Substitutions in a minibinder against a Streptomyces tetratricopeptide repeat protein

Target protein: MTGDYGGAADLLGEALERFRVLGNRHGEANTLCALGMERTHVRDFDAATELLARARSLFKEIGDTQGEAEALNGTANLLAKSAEVHQALDTYQQALLLARQIRSPLDEAHALEGVARCQARTGNTRQAAIASLREALAIYQRIGAAETPAATQYLTRLEAGYA

Starting 84-residue binder: MDPEEVEEKVEEAFDKLFEEIMNDDDDKVSDEFMEKAAELFEKALEEFVEEFGKNGSPKEVEEFEDEFMEMFTDFFRRILRFRR

Structure prediction before any mutation:
Amino acid sequence: MTGDYGGAADLLGEALERFRVLGNRHGEANTLCALGMERTHVRDFDAATELLARARSLFKEIGDTQGEAEALNGTANLLAKSAEVHQALDTYQQALLLARQIRSPLDEAHALEGVARCQARTGNTRQAAIASLREALAIYQRIGAAETPAATQYLTRLEAGYA
Amino acid sequence: MDPEEVEEKVEEAFDKLFEEIMNDDDDKVSDEFMEKAAELFEKALEEFVEEFGKNGSPKEVEEFEDEFMEMFTDFFRRILRFRR
Repeated sequence: MTGDYGGAADLLGEALERFRVLGNRHGEANTLCALGMERTHVRDFDAATELLARARSLFKEIGDTQGEAEALNGTANLLAKSAEVHQALDTYQQALLLARQIRSPLDEAHALEGVARCQARTGNTRQAAIASLREALAIYQRIGAAETPAATQYLTRLEAGYA
Repeated sequence: MDPEEVEEKVEEAFDKLFEEIMNDDDDKVSDEFMEKAAELFEKALEEFVEEFGKNGSPKEVEEFEDEFMEMFTDFFRRILRFRR
């Protein structure tokens, strides 16, 4: 069934084990977060939930607030992909507040885009989604983020009514 | 070649790979790309450990492996955050 490749998840698992043995708490937390996002991508939502929760707890323990914001955005994305759109929106709003508090523009823009995508899905006004996405795009443009072309394309679709 | 030079070469290769993703008209990073990236990292690590292990101390090799794993984790976090 599976191919012959070790895969990204296998290599991240190796990294996780090494960081745990070394006592590298930041490496461990970063790897748990990456694994959680990878599990979200392959739609293993139970594993993703556990991994992201462990990452968030460890980021908080070591005082890595940027990591906390990143893990919150990851958790919100997990919720959105598992059809828990209202919980996803709430979680993106938590990520947004934290990202603003710590002045992390990339995490802020990711949260705003997430809010926009949730708003577009819940039957709320398209205007709210457009406003949130415009704010995200402005940040992406200001910091030169790789997300700018895709966010621009999505905004065009929202404004035209084809979301 | 010393470990810092290897690290720089690996970082350059993955920056180019990430730029290819950003310039592609396809707006989604494929599972195939993720597997290729992981394979490249694993292969590069294996080659370095074999080459450096002949000349470096066990402690120095272990320290580089740890730094390499940090680079891999950071690269994949970057892609996974972008891909959402």

The site is mostly helical, running from a greasy patch (target A8, L11, L12, A15, F19), flanked by R18, past N30 and M37 to the acidic E70, D107 and E113. The binder's third helix makes most of the contacts, helped by its second helix and tail. All structures and outcomes here come from computer prediction of the interface, not from measurement.

Q: What do D27L and R77P do to the starting binder?

A: Predicted binding is greatly reduced. Binder R77, in helix 3, lies against target N30 and A34 and pairs with target E70, while binder D27 has no lasting contact. The variant cannot be placed reliably. Proline removes the charge and probably disrupts the helix. The start remains the parent sequence.

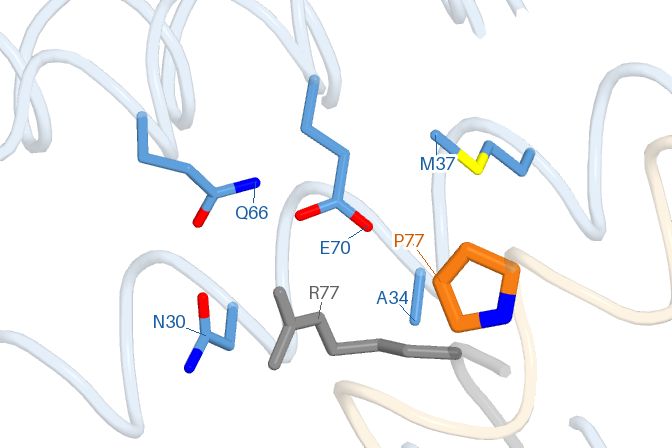
R77P near target N30, A34 and E70, with the old side chain gray, the new one orange and target residues blue. Throughout, dashed lines are the polar contacts of just the one model drawn; a bond that most other predictions lack is treated as absent in the text.

Q: What about E42R with R77K?

A: This variant is predicted to bind more tightly. In helix 2, binder position 42 still touches target L11, but a like-charge encounter with target E14 becomes a salt bridge. Binder K77 keeps the bridge to target E70, hydrogen-bonds to N30 and meets C33 and M37. Either substitution could be responsible, and both enter the parent sequence.

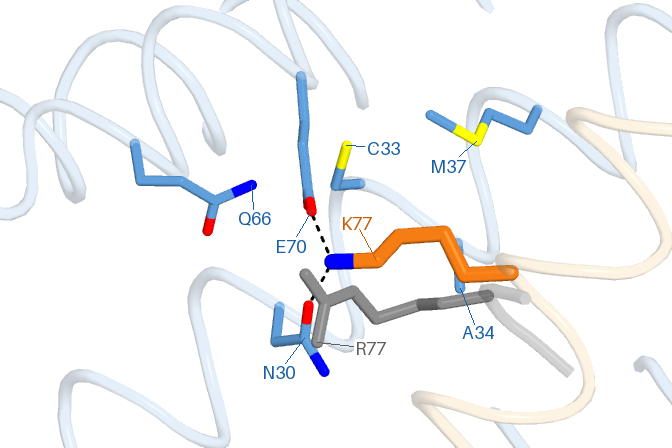
R77K among target N30, C33, M37 and E70.

Q: How do R42I and F82Y fare?

A: Predicted binding is reduced, and neither is kept. Isoleucine still touches target L11 but cannot pair with E14. At the end of helix 3, binder F82 rests on target A146 and E147, whereas the more polar tyrosine holds only E147. Either loss may matter.

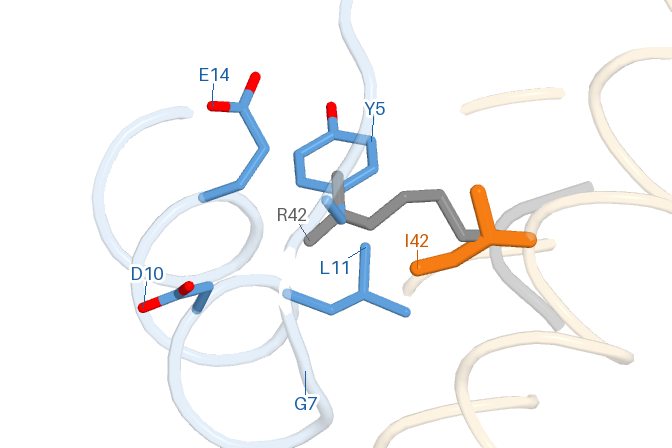
R42I beside target L11 and E14.

Q: What follows from S30V and M69D?

A: Predicted binding is improved, and this becomes the parent sequence. In helix 3, binder D69 gives up methionine's contact with target L11, stays against A15 and F19, and forms a salt bridge with R18, replacing those from binder E65 and D66. Binder D66 now hydrogen-bonds to target N24, and binder R78 pairs with target E147. Position 30 in helix 2 has no stable contact either way, so the rearrangement may explain the gain, though valine could contribute.

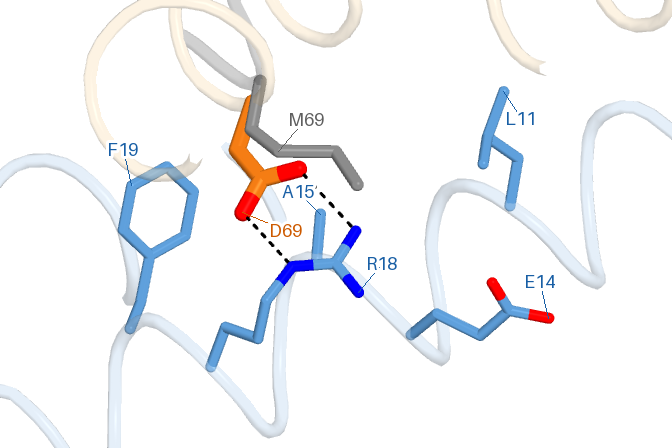
M69D next to target A15, R18 and F19.

Q: And E62F with K77W?

A: The variant is far less likely to bind, by the model, and is dropped. In the parent sequence, helix 3 sets E62 against target L22 and K77 against target N30 and E70. No trustworthy placement emerges afterward. Tryptophan cannot form lysine's salt bridge and may be too bulky, though F62 may share the blame.

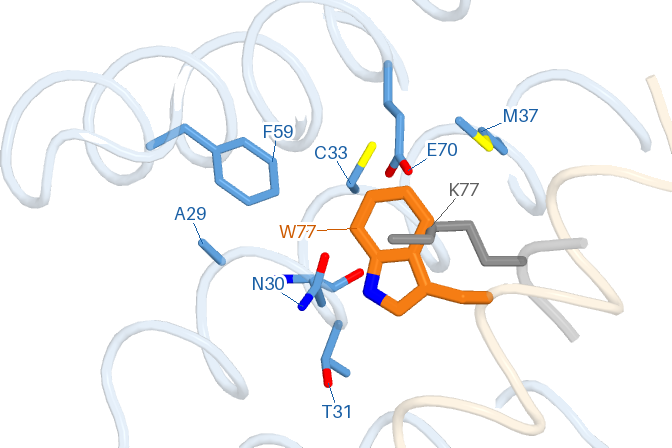
K77W, overlaid on the parent sequence's pose, near target N30, M37 and E70.

Q: What happens with D31E and E62K?

A: Predicted binding is about unchanged, so the parent sequence stays. Binder D31 in helix 2 hydrogen-bonds to target H41, while the longer glutamate instead meets target Y5 and the like-charged D4. Binder position 62 touches target L22 with either charge, suggesting that its charge matters little.

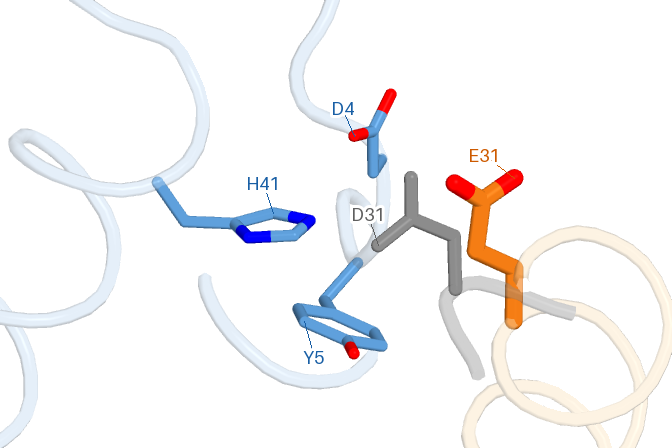
D31E with target D4, Y5 and H41.

Q: What comes of A38G and E70D?

A: Modelled binding stays much the same, and neither is adopted. Binder A38 in helix 2 sits against target A8, which glycine only grazes. Shortening binder E70 in helix 3 preserves contact with target F19 but loses the hydrogen bond to N24. A new bond from binder D74 to target N30 may compensate.

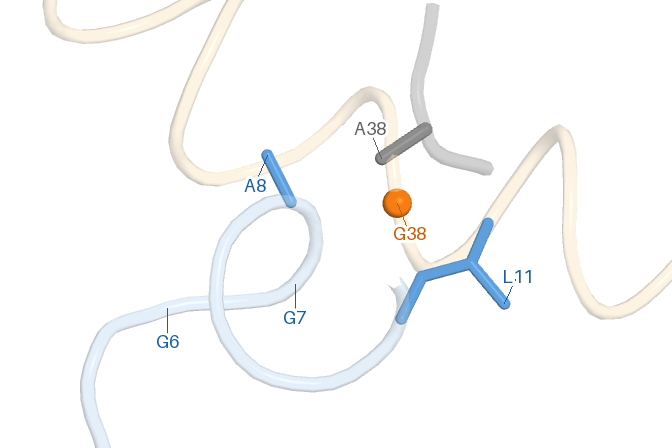
A38G facing target G7, A8 and L11.

Q: How does A38F with R84T compare?

A: It is predicted to bind much more weakly and is discarded. Binder F38 reaches target L11 as well as A8. In the tail, T84 keeps a backbone hydrogen bond to target K81 but loses arginine's contact with N77 and salt bridge to E113. Binder R78 and R81 also lose their bridges to target E147 and D107. Lost charge pairing is a plausible cause, although the large ring might also shift the binder.

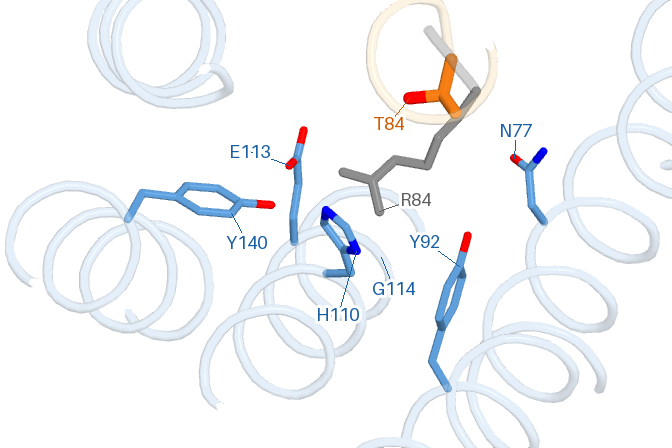
R84T near target N77, H110 and E113.

Q: What if D31E is paired with D69N?

A: Predicted binding is essentially unchanged, and the parent sequence stands. This time binder E31 keeps the hydrogen bond to target H41. Neutral N69 stays against target A15 and F19 without the R18 salt bridge, which binder E65 takes over, perhaps offsetting the loss.

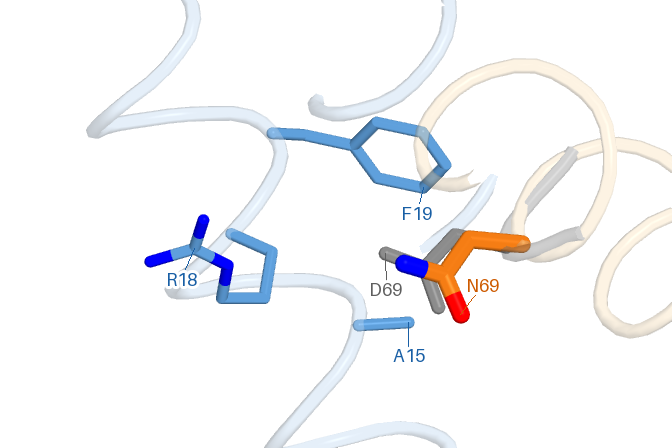
D69N beside target A15, R18 and F19.

Q: What is the effect of R81Q and R84K?

A: Expected binding holds about level, and neither is retained. Near the end of helix 3, Q81 still touches target M37 and H110 but loses arginine's bridges to target E70 and D107. Binder K84 lies against target E113 and R117 without the former salt bridge. The contacts do not explain why these losses cost so little.

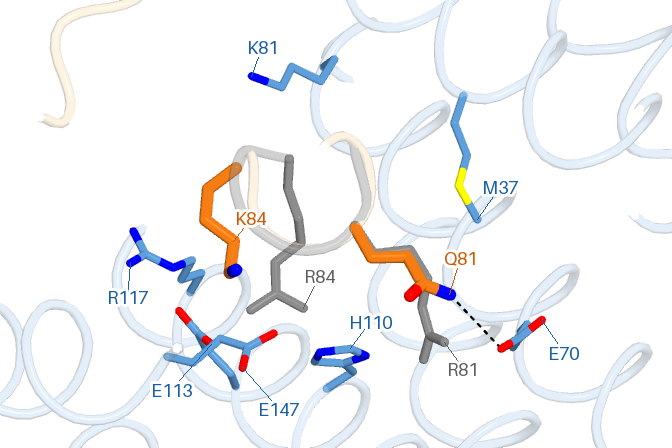
R81Q and R84K among target M37, E70, H110 and E113.

Q: How about D69L and L80Y?

A: The variant is predicted to bind about as tightly as the parent sequence, which stays. Binder L69 keeps contact with target A15 and F19, and binder E65 again picks up target R18. Farther along helix 3, the larger Y80 adds target H41 to leucine's M37 and E38. Hydrogen bonds to target N24 and T31 disappear, so gains and losses may cancel.

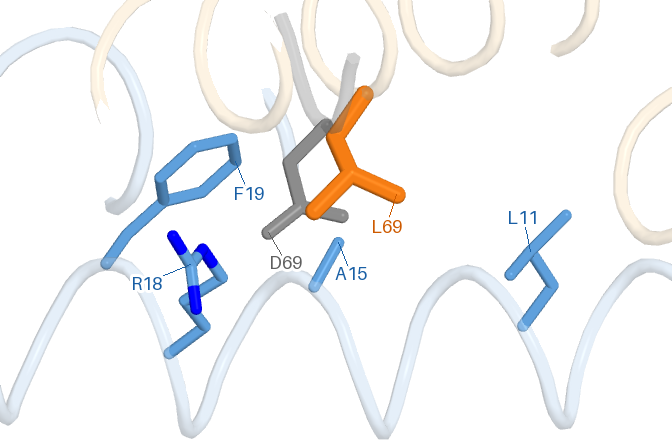
D69L facing target A15, R18 and F19.

Q: What do E35M and F82H bring?

A: Computed binding is reduced, so both are left behind. Binder position 35 in helix 2 only skims the target before and after. H82 loses phenylalanine's contact with target A146 and merely brushes E147, while binder R78 and R81 lose bridges to target E147 and D107. A smaller, more polar ring may seat this end less well.

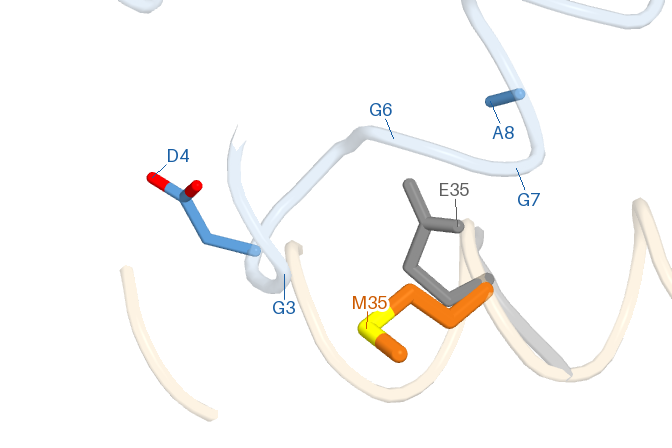
E35M near target D4, G6, G7 and A8.

Q: Where do E35D and R42N lead?

A: The model makes this variant less likely to bind, and it is set aside. The shorter D35 loses a faint contact with target G6, G7 and A8. Binder N42 hardly reaches target L11 and no longer pairs with E14, which seems the greater loss.

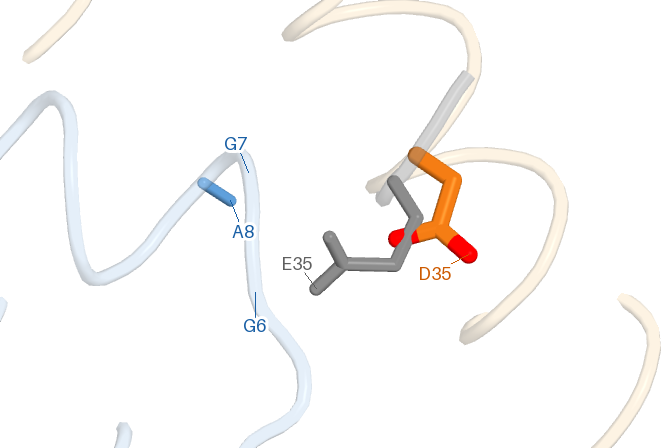
E35D with target G6, G7 and A8.

Q: What results from N23E and E65A?

A: Weaker binding is predicted, and the parent sequence is kept. Binder N23 in helix 1 grazes target P149, while glutamate finds no lasting partner. In helix 3, alanine removes E65's contact with target R18, and binder R78 loses its bridge to target E147. An acid near R18 may be useful, but its effect is not isolated.

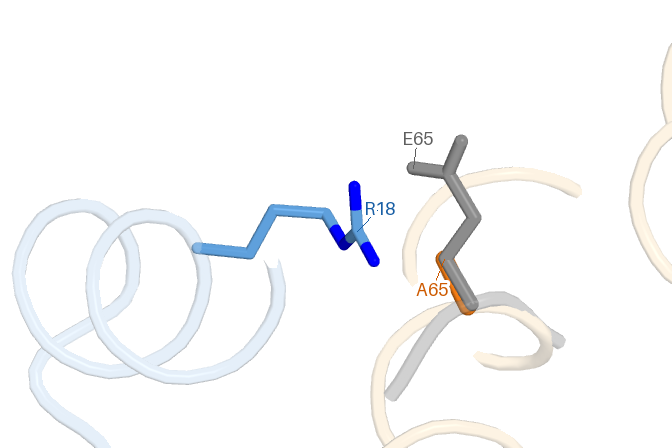
E65A beside target R18.

Q: What about M34L and F76V?

A: Predicted binding is improved, and both are carried forward. Binder position 34 in helix 2 only brushes target A8 either way. In helix 3, F76 rests on target A8, whereas valine just grazes L12. Binder F72 now meets target A8, V30 meets target H41 and D66 meets target F19, although the bridges to target E14 and E147 go. A smaller side chain may let its neighbors settle, but the contacts give no clear explanation.

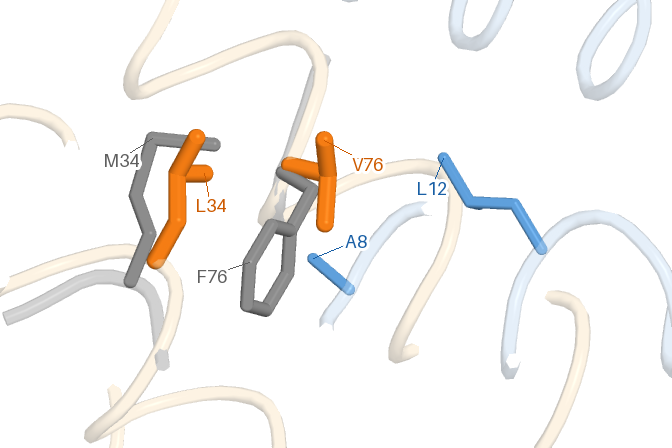
F76V and M34L near target A8 and L12.

This last variant is the best overall. It carries S30V, M34L, E42R, M69D, F76V and R77K, has a confidently modelled interface, and is predicted to bind far more tightly than the start.

Final binder: MDPEEVEEKVEEAFDKLFEEIMNDDDDKVVDEFLEKAAELFRKALEEFVEEFGKNGSPKEVEEFEDEFDEMFTDFVKRILRFRR

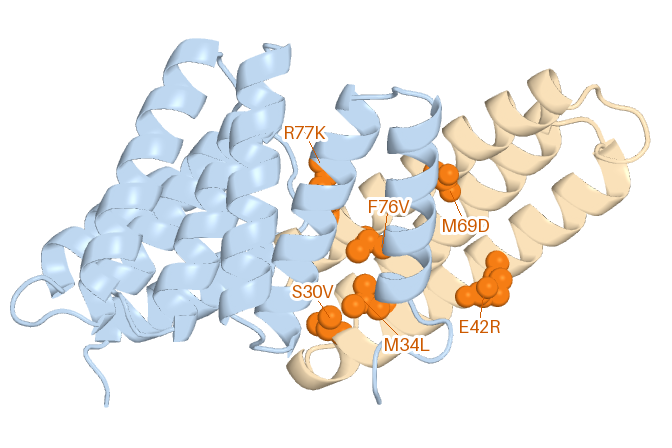
The final complex, with the target pale blue, the binder pale orange and side chains that differ from the start as orange spheres.

Q: What does this target want from a binder?

A: The predictions favor a helix that covers the greasy patch with binder F72 and T73 and sets L80 against target M37. They favor acids at binder positions 65, 66, 69 and 70, around target R18 and N24, although 69 also tolerates asparagine or leucine. Binder K77, R81 and R84 face the target's acids, with Q81 and K84 tolerated together. The best design also has a long, basic side chain at 42, phenylalanine at 82, and small ones at 38 and 76.

The predictions argue most strongly against proline or tryptophan at binder position 77 and against A38F with R84T. They also disfavor isoleucine or asparagine at 42, polar rings at 82, and N23E with E65A. Because every substitution comes with a partner, these preferences are inferences.